# Redesigning a nanobody against a phosphohexomutase domain

The target is a bacterial alpha-D-phosphohexomutase C-terminal domain-containing protein.

Target sequence: MPCADREKFSIVSALVEHFRERYEVIDVDGARVLFEEGWGLVRASNTQPVLVARCEARTKEGLDRICGIMKEALRKFPEVGDFEWEF

Starting nanobody, numbered sequentially rather than by an antibody scheme: EVQLVESGGGVVQPGGSLRLSCAASGSISGALVAAWYRQAPGKQRELVALITLGGSIISADSVKGRFTISRVNAKDTVYLQMNSLRPEDTALYYCYMKFRYGDEDYRYWGQGTLVTVSS

Predicted starting complex, target first:
């Protein structure tokens, strides 16, 4: 996901605060959001002007749900460019 | 170290307006996130609104359309404009900012300003 270097860490930080309202969040390397059946991650690349997103779940249905939640949150930030999601 | 001082709280009737200010002791141009949280008696602290470096805003559903966060870097100040206030908005309101220096994130909280909405 293209995102300017200055803003990529700001977006990750905002996601941490946003998700912490409803979920447990590990914020060591990005925003890792914990769900009952898996997790979603958004982190800033240290070397490129991009955000990296990844989701994992025990089931396909869980994966689709988690991925949808993460995508919806990212759509709130126009600083994040459009592109194909790799989950 | 950055100190955050909130002001603008007070007592207001339902339907009224208040503007909260959060003055920082240093530059806020590098703040990754500036936010307002609130805590009502007997409740957990909750996010009210946040604003990013780029000016993107996330607000709690309970305040959307009524509260607007803004940041004015030239004044090192973050604001919360609160309109159409309701009794359930009564809470202690806290300013929060997160900075990144090098590889480290630094988080600062203000002491809070009290908002009371009563008839």
């Amino acid at each position: 996901m293209p995102c300017a270097d200055r803003e990529k860490f700001s977006i990750v930080s905002a996601l941490v605060e946003h998700f912490r309202e409803r979920y447990e969040v590990i914020d060591v390397d990005g925003a890792r959001v914990l769900f009952e059946e898996g997790w979603g991650l958004v982190r800033a690349s240290n070397t490129q002007p991009v955000l990296v997103a990844r989701c994992e779940a025990r089931t396909k249905e869980g994966l689709d749900r988690i991925c949808g939640i993460m995508k919806e949150a990212l759509r709130k930030f126009p600083e994040v460019g459009d592109f194909e999601w790799e989950f | 170290e950055v100190q955050l001082v909130e002001s603008g709280g007070g007592v207001v009737q339902p339907g009224g307006s208040l503007r909260l200010s959060c003055a920082a002791s240093g530059s806020i141009s590098g703040a990754l996130v500036a936010a307002w949280y609130r805590q009502a008696p007997g409740k957990q602290r909750e996010l009210v609104a946040l604003i990013t470096l780029g000016g993107s805003i996330i607000s709690a559903d309970s305040v959307k359309g009524r509260f607007t966060i803004s940041r004015v870097n030239a004044k090192d100040t973050v604001y919360l404009q609160m309109n159409s206030l309701r009794p359930e908005d009564t809470a202690l309101y806290y300013c929060y900012m997160k900075f990144r220096y090098g590889d480290e994130d630094y988080r600062y909280w203000g002491q809070g300003t009290l908002v009371t909405v009563s008839s």

All structures and outcomes here are computed predictions, untested by experiment.

## Candidate 1: L32I + L53W

Problem: Binder L32 in CDR1 rests against target F9, S10 and S13, and binder L53 in CDR2 against target R6. Say we introduce L32I + L53W. Is the prediction a gain, a loss or no real change in binding?

Solution: A large loss, with no reliable binding arrangement. Altered branching or added bulk may spoil the fit. The starting nanobody remains the template, the design on which changes are made.

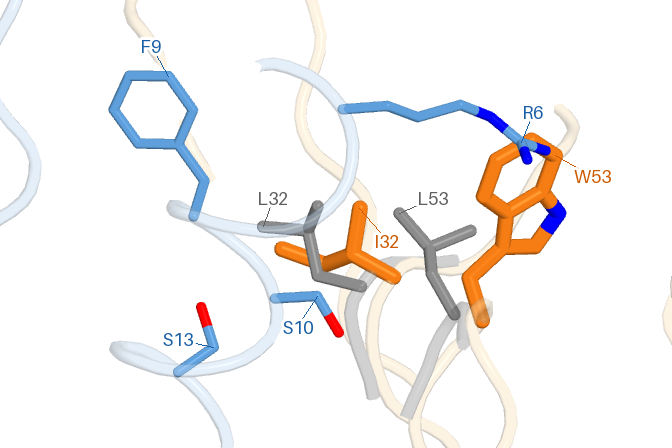
L32I + L53W overlaid on the template's pose, with old side chains gray, new ones orange, and target R6, F9, S10 and S13 blue. Here and below, any dashes link polar atoms that lie close in one sampled model; a bond that most other predictions lack is treated as absent in the text.

## Candidate 2: S29E + T52Q

Problem: Binder S29 in CDR1 grazes target R6, while binder T52 in CDR2 touches target F77 and hydrogen-bonds to E79. Is complex formation predicted to be favoured or disfavoured by S29E + T52Q?

Solution: Strongly disfavoured, and the nanobody's placement becomes uncertain. Glutamine may be too long to preserve threonine's hydrogen bond.

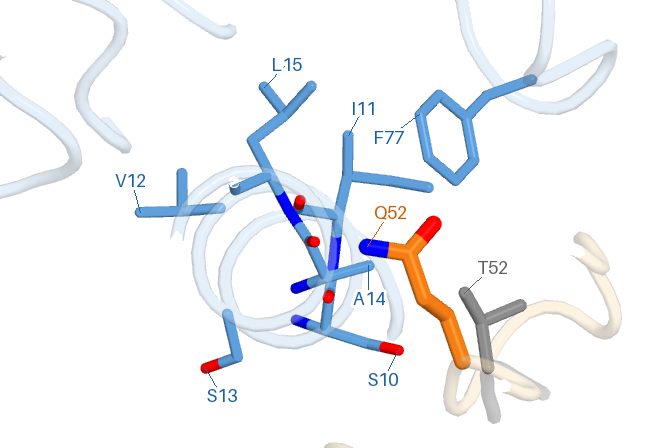
T52Q overlaid on the template's pose, near target S10, A14 and F77.

## Candidate 3: L32Y + L53E

Problem: Binder L32 and L53 together cover target R6, F9 and S13, and both form backbone hydrogen bonds with S10. Is the L32Y + L53E variant predicted to bind more strongly?

Solution: No, it appears to bind far more weakly, and no convincing complex emerges. Nonpolar packing may matter more here than offering target R6 an opposite charge.

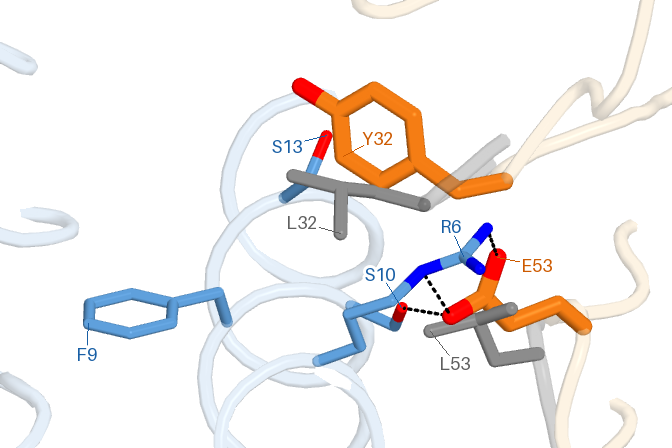
L32Y + L53E beside target R6, F9, S10 and S13.

## Candidate 4: G55L + S56Y

Problem: In CDR2, binder G55 skims target E79, while binder S56 hydrogen-bonds to it and touches target F77. Should we expect G55L + S56Y to bring a gain, a loss or no real change?

Solution: A predicted loss. Binder Y56 meets target F77 and P78 but drops the hydrogen bond, and binder L55 finds no lasting partner. Binder T52 loses target F77 and E79, and binder I58 loses target K76, suggesting that bulk displaces the loop.

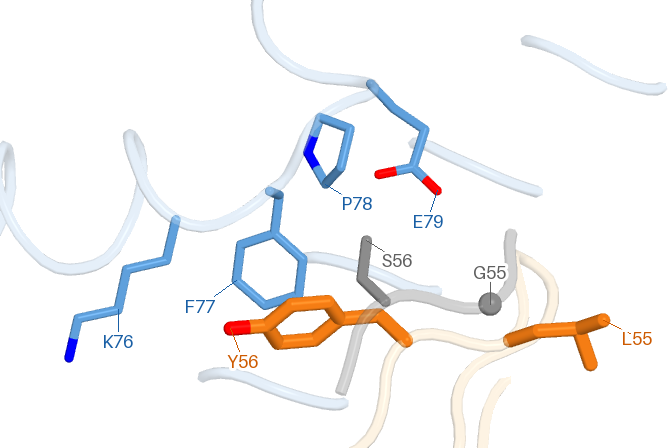
G55L + S56Y beside target K76, F77, P78 and E79.

## Candidate 5: K98V + D105N

Problem: In CDR3, binder K98 touches and hydrogen-bonds to target S13, while binder D105 has no stable contact. Does K98V + D105N favour or disfavour the modelled complex?

Solution: It favours it, and this becomes the template. Binder V98 only brushes target S13, and binder N105 stays unengaged. Elsewhere, binder G30 gains a backbone hydrogen bond to target R6, binder L50 meets target E17, and binder R100 hydrogen-bonds to target N46. Removing the long lysine may let its neighbours settle, though neither change is tried alone.

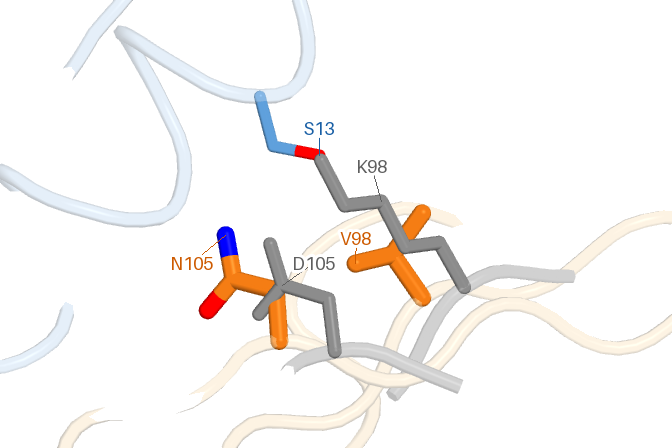
K98V + D105N with target S13.

## Candidate 6: L32S + V98Y

Problem: Binder L32 lies against target R6, F9 and S10, and binder V98 hardly reaches target S13. Is L32S + V98Y predicted to strengthen binding?

Solution: No, binding appears much weaker, with no dependable arrangement. Serine probably gives up useful packing, and tyrosine may crowd the interface.

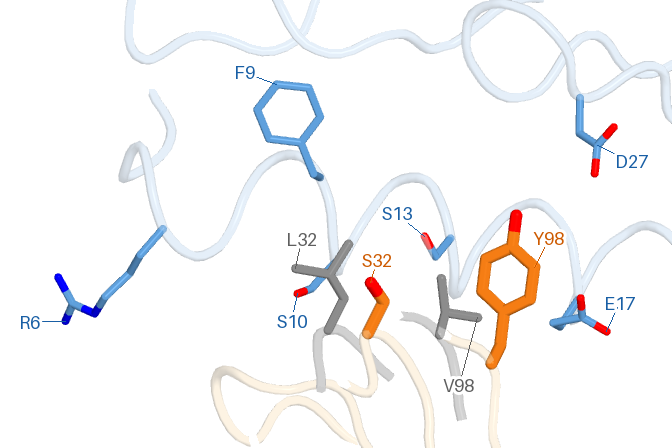
L32S + V98Y with target R6, F9, S13 and E17.

## Candidate 7: I58D + R100N

Problem: Binder I58 in CDR2 contacts target H18, K76 and F77. Binder R100 in CDR3 touches target F9 and hydrogen-bonds to N46. Say we make I58D + R100N: gain, loss or no real change?

Solution: A large predicted loss, leaving the complex poorly defined. Both polar replacements plausibly sacrifice packing against the target's phenylalanines.

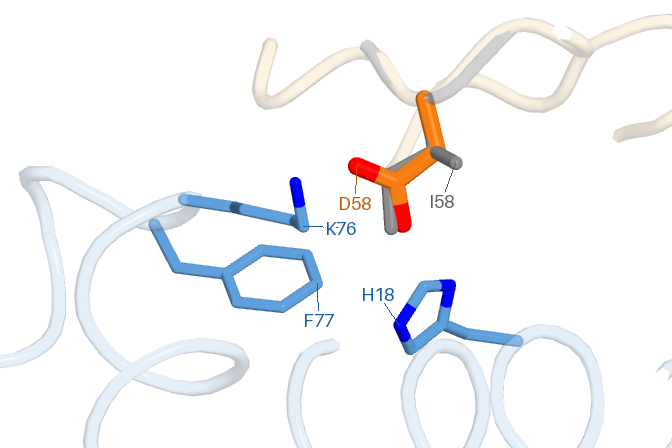
I58D overlaid on the template's pose, near target H18, K76 and F77.

## Candidate 8: V98L + R100F

Problem: Binder V98 grazes target S13, and binder R100 spans target F9 and N46. Is complex formation expected to be favoured or disfavoured by V98L + R100F?

Solution: Heavily disfavoured, with no trustworthy placement. Phenylalanine cannot supply arginine's side-chain hydrogen bonds, although leucine's extra size could also be responsible.

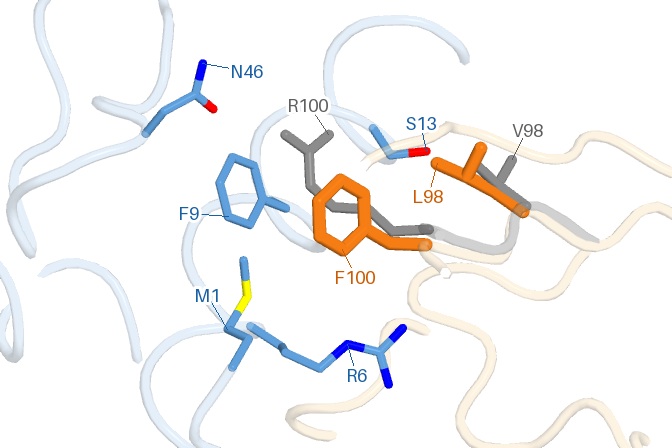
V98L + R100F overlaid on the template's pose, near target F9, S13 and N46.

## Candidate 9: L53F + R107K

Problem: Binder L53 leans on target R6. Binder R107 in CDR3 forms a salt bridge with target D27, near the like charge of R20. Is the L53F + R107K variant predicted to bind more strongly?

Solution: Yes, it appears to, and it becomes the template. Both residues keep their predecessors' interactions, including the backbone hydrogen bond from position 53 to target S10, so the contacts do not explain the gain.

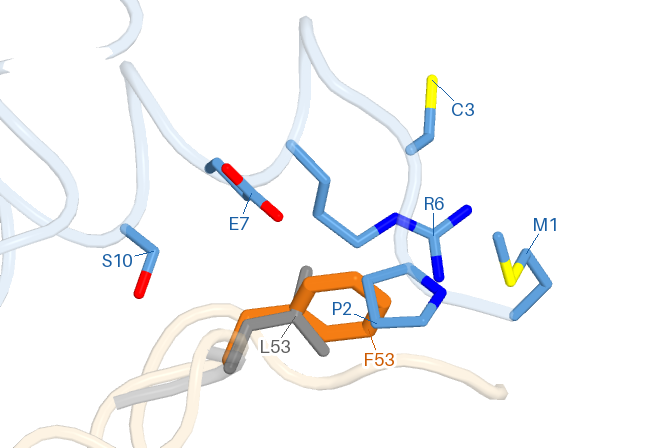
L53F beside target C3, R6 and S10.

## Candidate 10: S29R + L50R

Problem: Binder S29 lightly touches target R6, and binder L50 in CDR2 sits against target A14 and E17. With S29R + L50R, is there a gain, a loss or no real change?

Solution: A large predicted loss, without a clear binding mode. Arginine may be too large at position 50, and may repel target R6 from position 29.

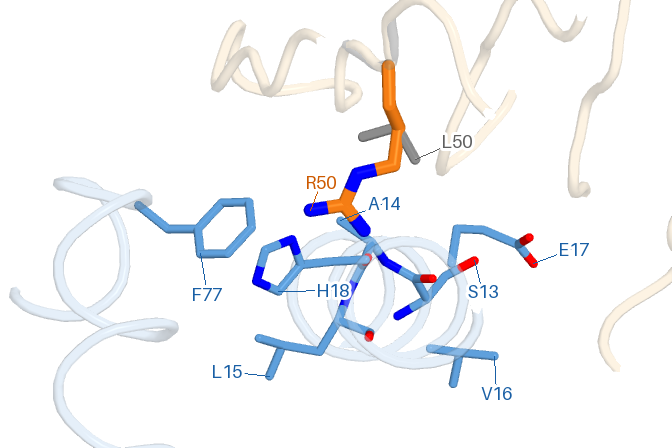
L50R overlaid on the template's pose, near target A14, E17 and H18.

## Candidate 11: V33I + I58V + Y96R

Problem: Binder V33 in CDR1 touches target S13 and A14, and binder I58 touches target H18, K76 and F77. Binder Y96 in CDR3 contacts and hydrogen-bonds to target E17. Does V33I + I58V + Y96R favour or disfavour the modelled complex?

Solution: It favours it, and all three enter the template. Binder I33 additionally reaches target S10 and E17, binder R96 forms a salt bridge with E17, and binder V58 releases target H18. Broader packing and charge pairing may both contribute.

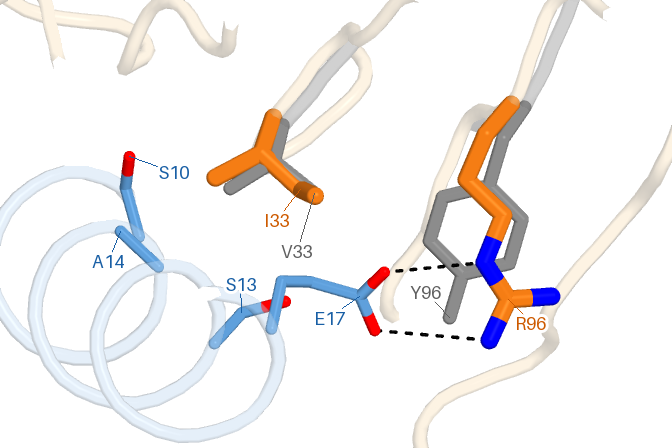
V33I + Y96R beside target S10, S13, A14 and E17.

## Candidate 12: L32M + R96W

Problem: Binder L32 covers target R6, F9, S10 and S13, while binder R96 pairs with target E17. Is L32M + R96W predicted to tighten binding?

Solution: No, binding appears far weaker. Binder M32 loses target S13, and binder W96 touches target E17 without a salt bridge. Binder I33 loses target S10 and E17, and binder L50 also loses E17. Tryptophan may push its neighbours off the helix.

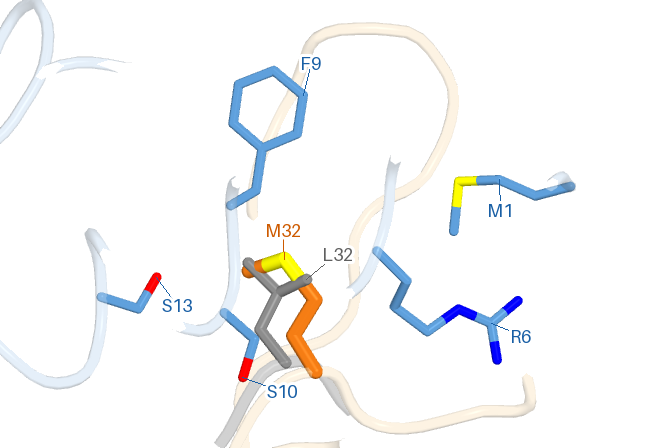
L32M beside target R6, F9, S10 and S13.

## Candidate 13: F53N + R96Y + V98N

Problem: Binder F53 rests on target C3 and R6, binder R96 pairs with target E17, and binder V98 skims target S13 and E17. Say we build F53N + R96Y + V98N: gain, loss or no real change?

Solution: A large predicted loss, with placement unresolved. Earlier templates accommodate Y96, so the asparagines may add to the cost of removing the salt bridge.

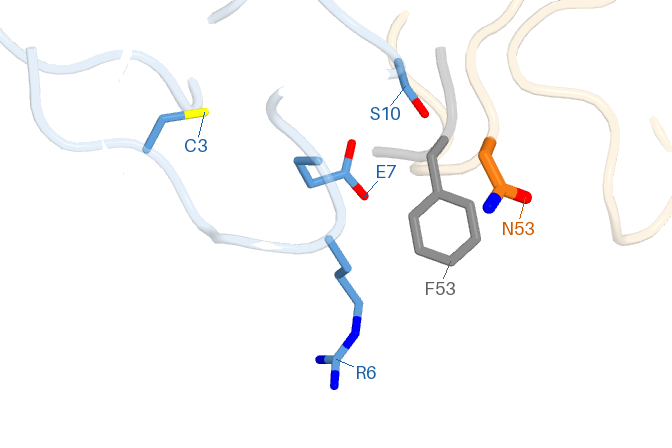
F53N beside target C3, R6, E7 and S10.

## Candidate 14: F53Y + S56I

Problem: Binder F53 contacts target C3, R6 and S10, while binder S56 touches target F77 and hydrogen-bonds to E79. Is complex formation predicted to be favoured or disfavoured by F53Y + S56I?

Solution: Strongly disfavoured. Binder Y53 retains only target R6, and binder I56 meets target I11, F77 and E79 without hydrogen bonding. Binder T52 trades target F77 and E79 for E7 and S10, binder G54's backbone bonds to target E7, and binder R100 loses target M1. CDR2 seems to slip from its anchor.

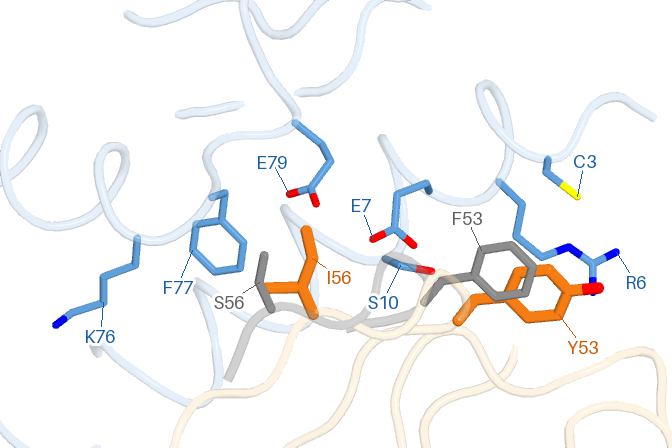
F53Y + S56I with target R6, E7, F77 and E79.

## Candidate 15: S56N + R100L

Problem: Binder S56 engages target F77 and E79, and binder R100 engages target M1, F9 and N46. Is the S56N + R100L variant predicted to bind more strongly?

Solution: No, it appears to bind much more weakly and cannot be placed reliably. The hydrogen bonds to target E79 and N46 may both suffer.

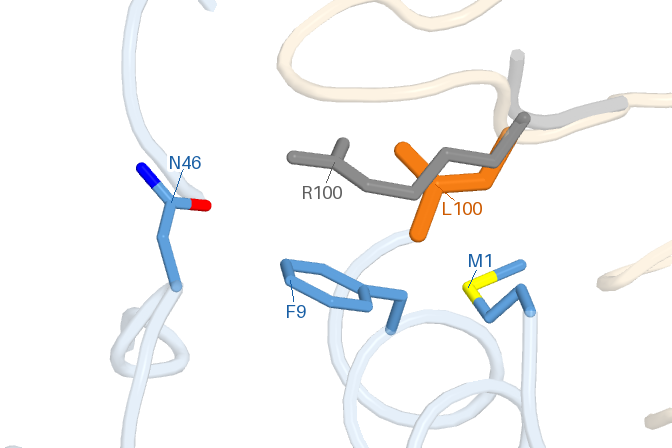
R100L overlaid on the template's pose, near target M1, F9 and N46.

## Candidate 16: F53L + R96W + K107S

Problem: Binder F53 lies against target C3 and R6, while binder R96 and K107 pair with target E17 and D27 respectively. Does F53L + R96W + K107S bring a gain, a loss or no real change?

Solution: A large predicted loss, with no well-defined complex. Earlier templates tolerate L53, so removing both salt bridges is the likelier cause.

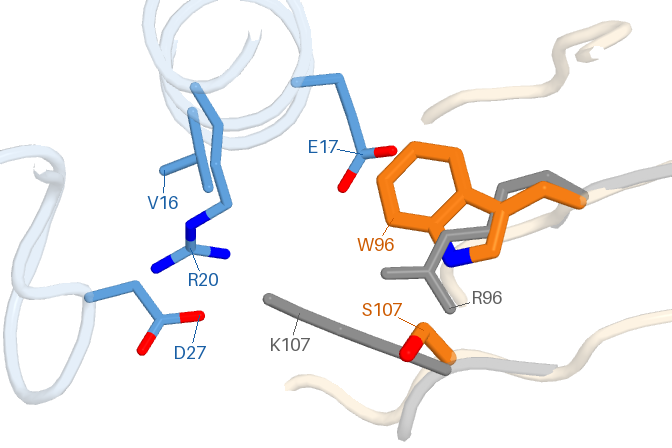
R96W + K107S overlaid on the template's pose, near target E17, R20 and D27.

## What does this target want from a binder?

The best design is candidate 11, carrying V33I + L53F + I58V + Y96R + K98V + D105N + R107K. It is predicted to be far better than the start, with a confidently modelled interface.

Final sequence: EVQLVESGGGVVQPGGSLRLSCAASGSISGALIAAWYRQAPGKQRELVALITFGGSIVSADSVKGRFTISRVNAKDTVYLQMNSLRPEDTALYYCRMVFRYGDENYKYWGQGTLVTVSS

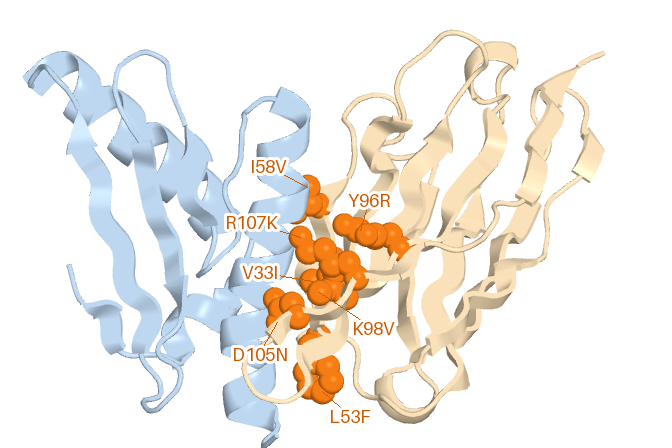
The final complex, with the target pale blue, the binder pale orange and side chains that differ from the start as orange spheres.

The predictions favour nonpolar binder residues L32, I33, L50 and F53 along the target's helical face from C3 to E17, with binder V58 against target K76 and F77 and a compact valine at binder position 98. They also favour small hydroxyl side chains, binder T52 and S56, for hydrogen bonding to target E79.

In CDR3, the preference is for positive side chains: binder R96 for target E17, binder K107 for target D27, and binder R100 for target F9 and N46. In the binder's framework, Y37 and the backbone of L47 add hydrogen bonds to target E17 and E21.

Because changes always come in combination, single-position lessons remain inferences. Within that limit, the predictions argue against replacing binder L32 or R100, enlarging positions 52, 56 or 98, placing arginine at 50 or tryptophan at 96, and putting tryptophan or a polar group at 53.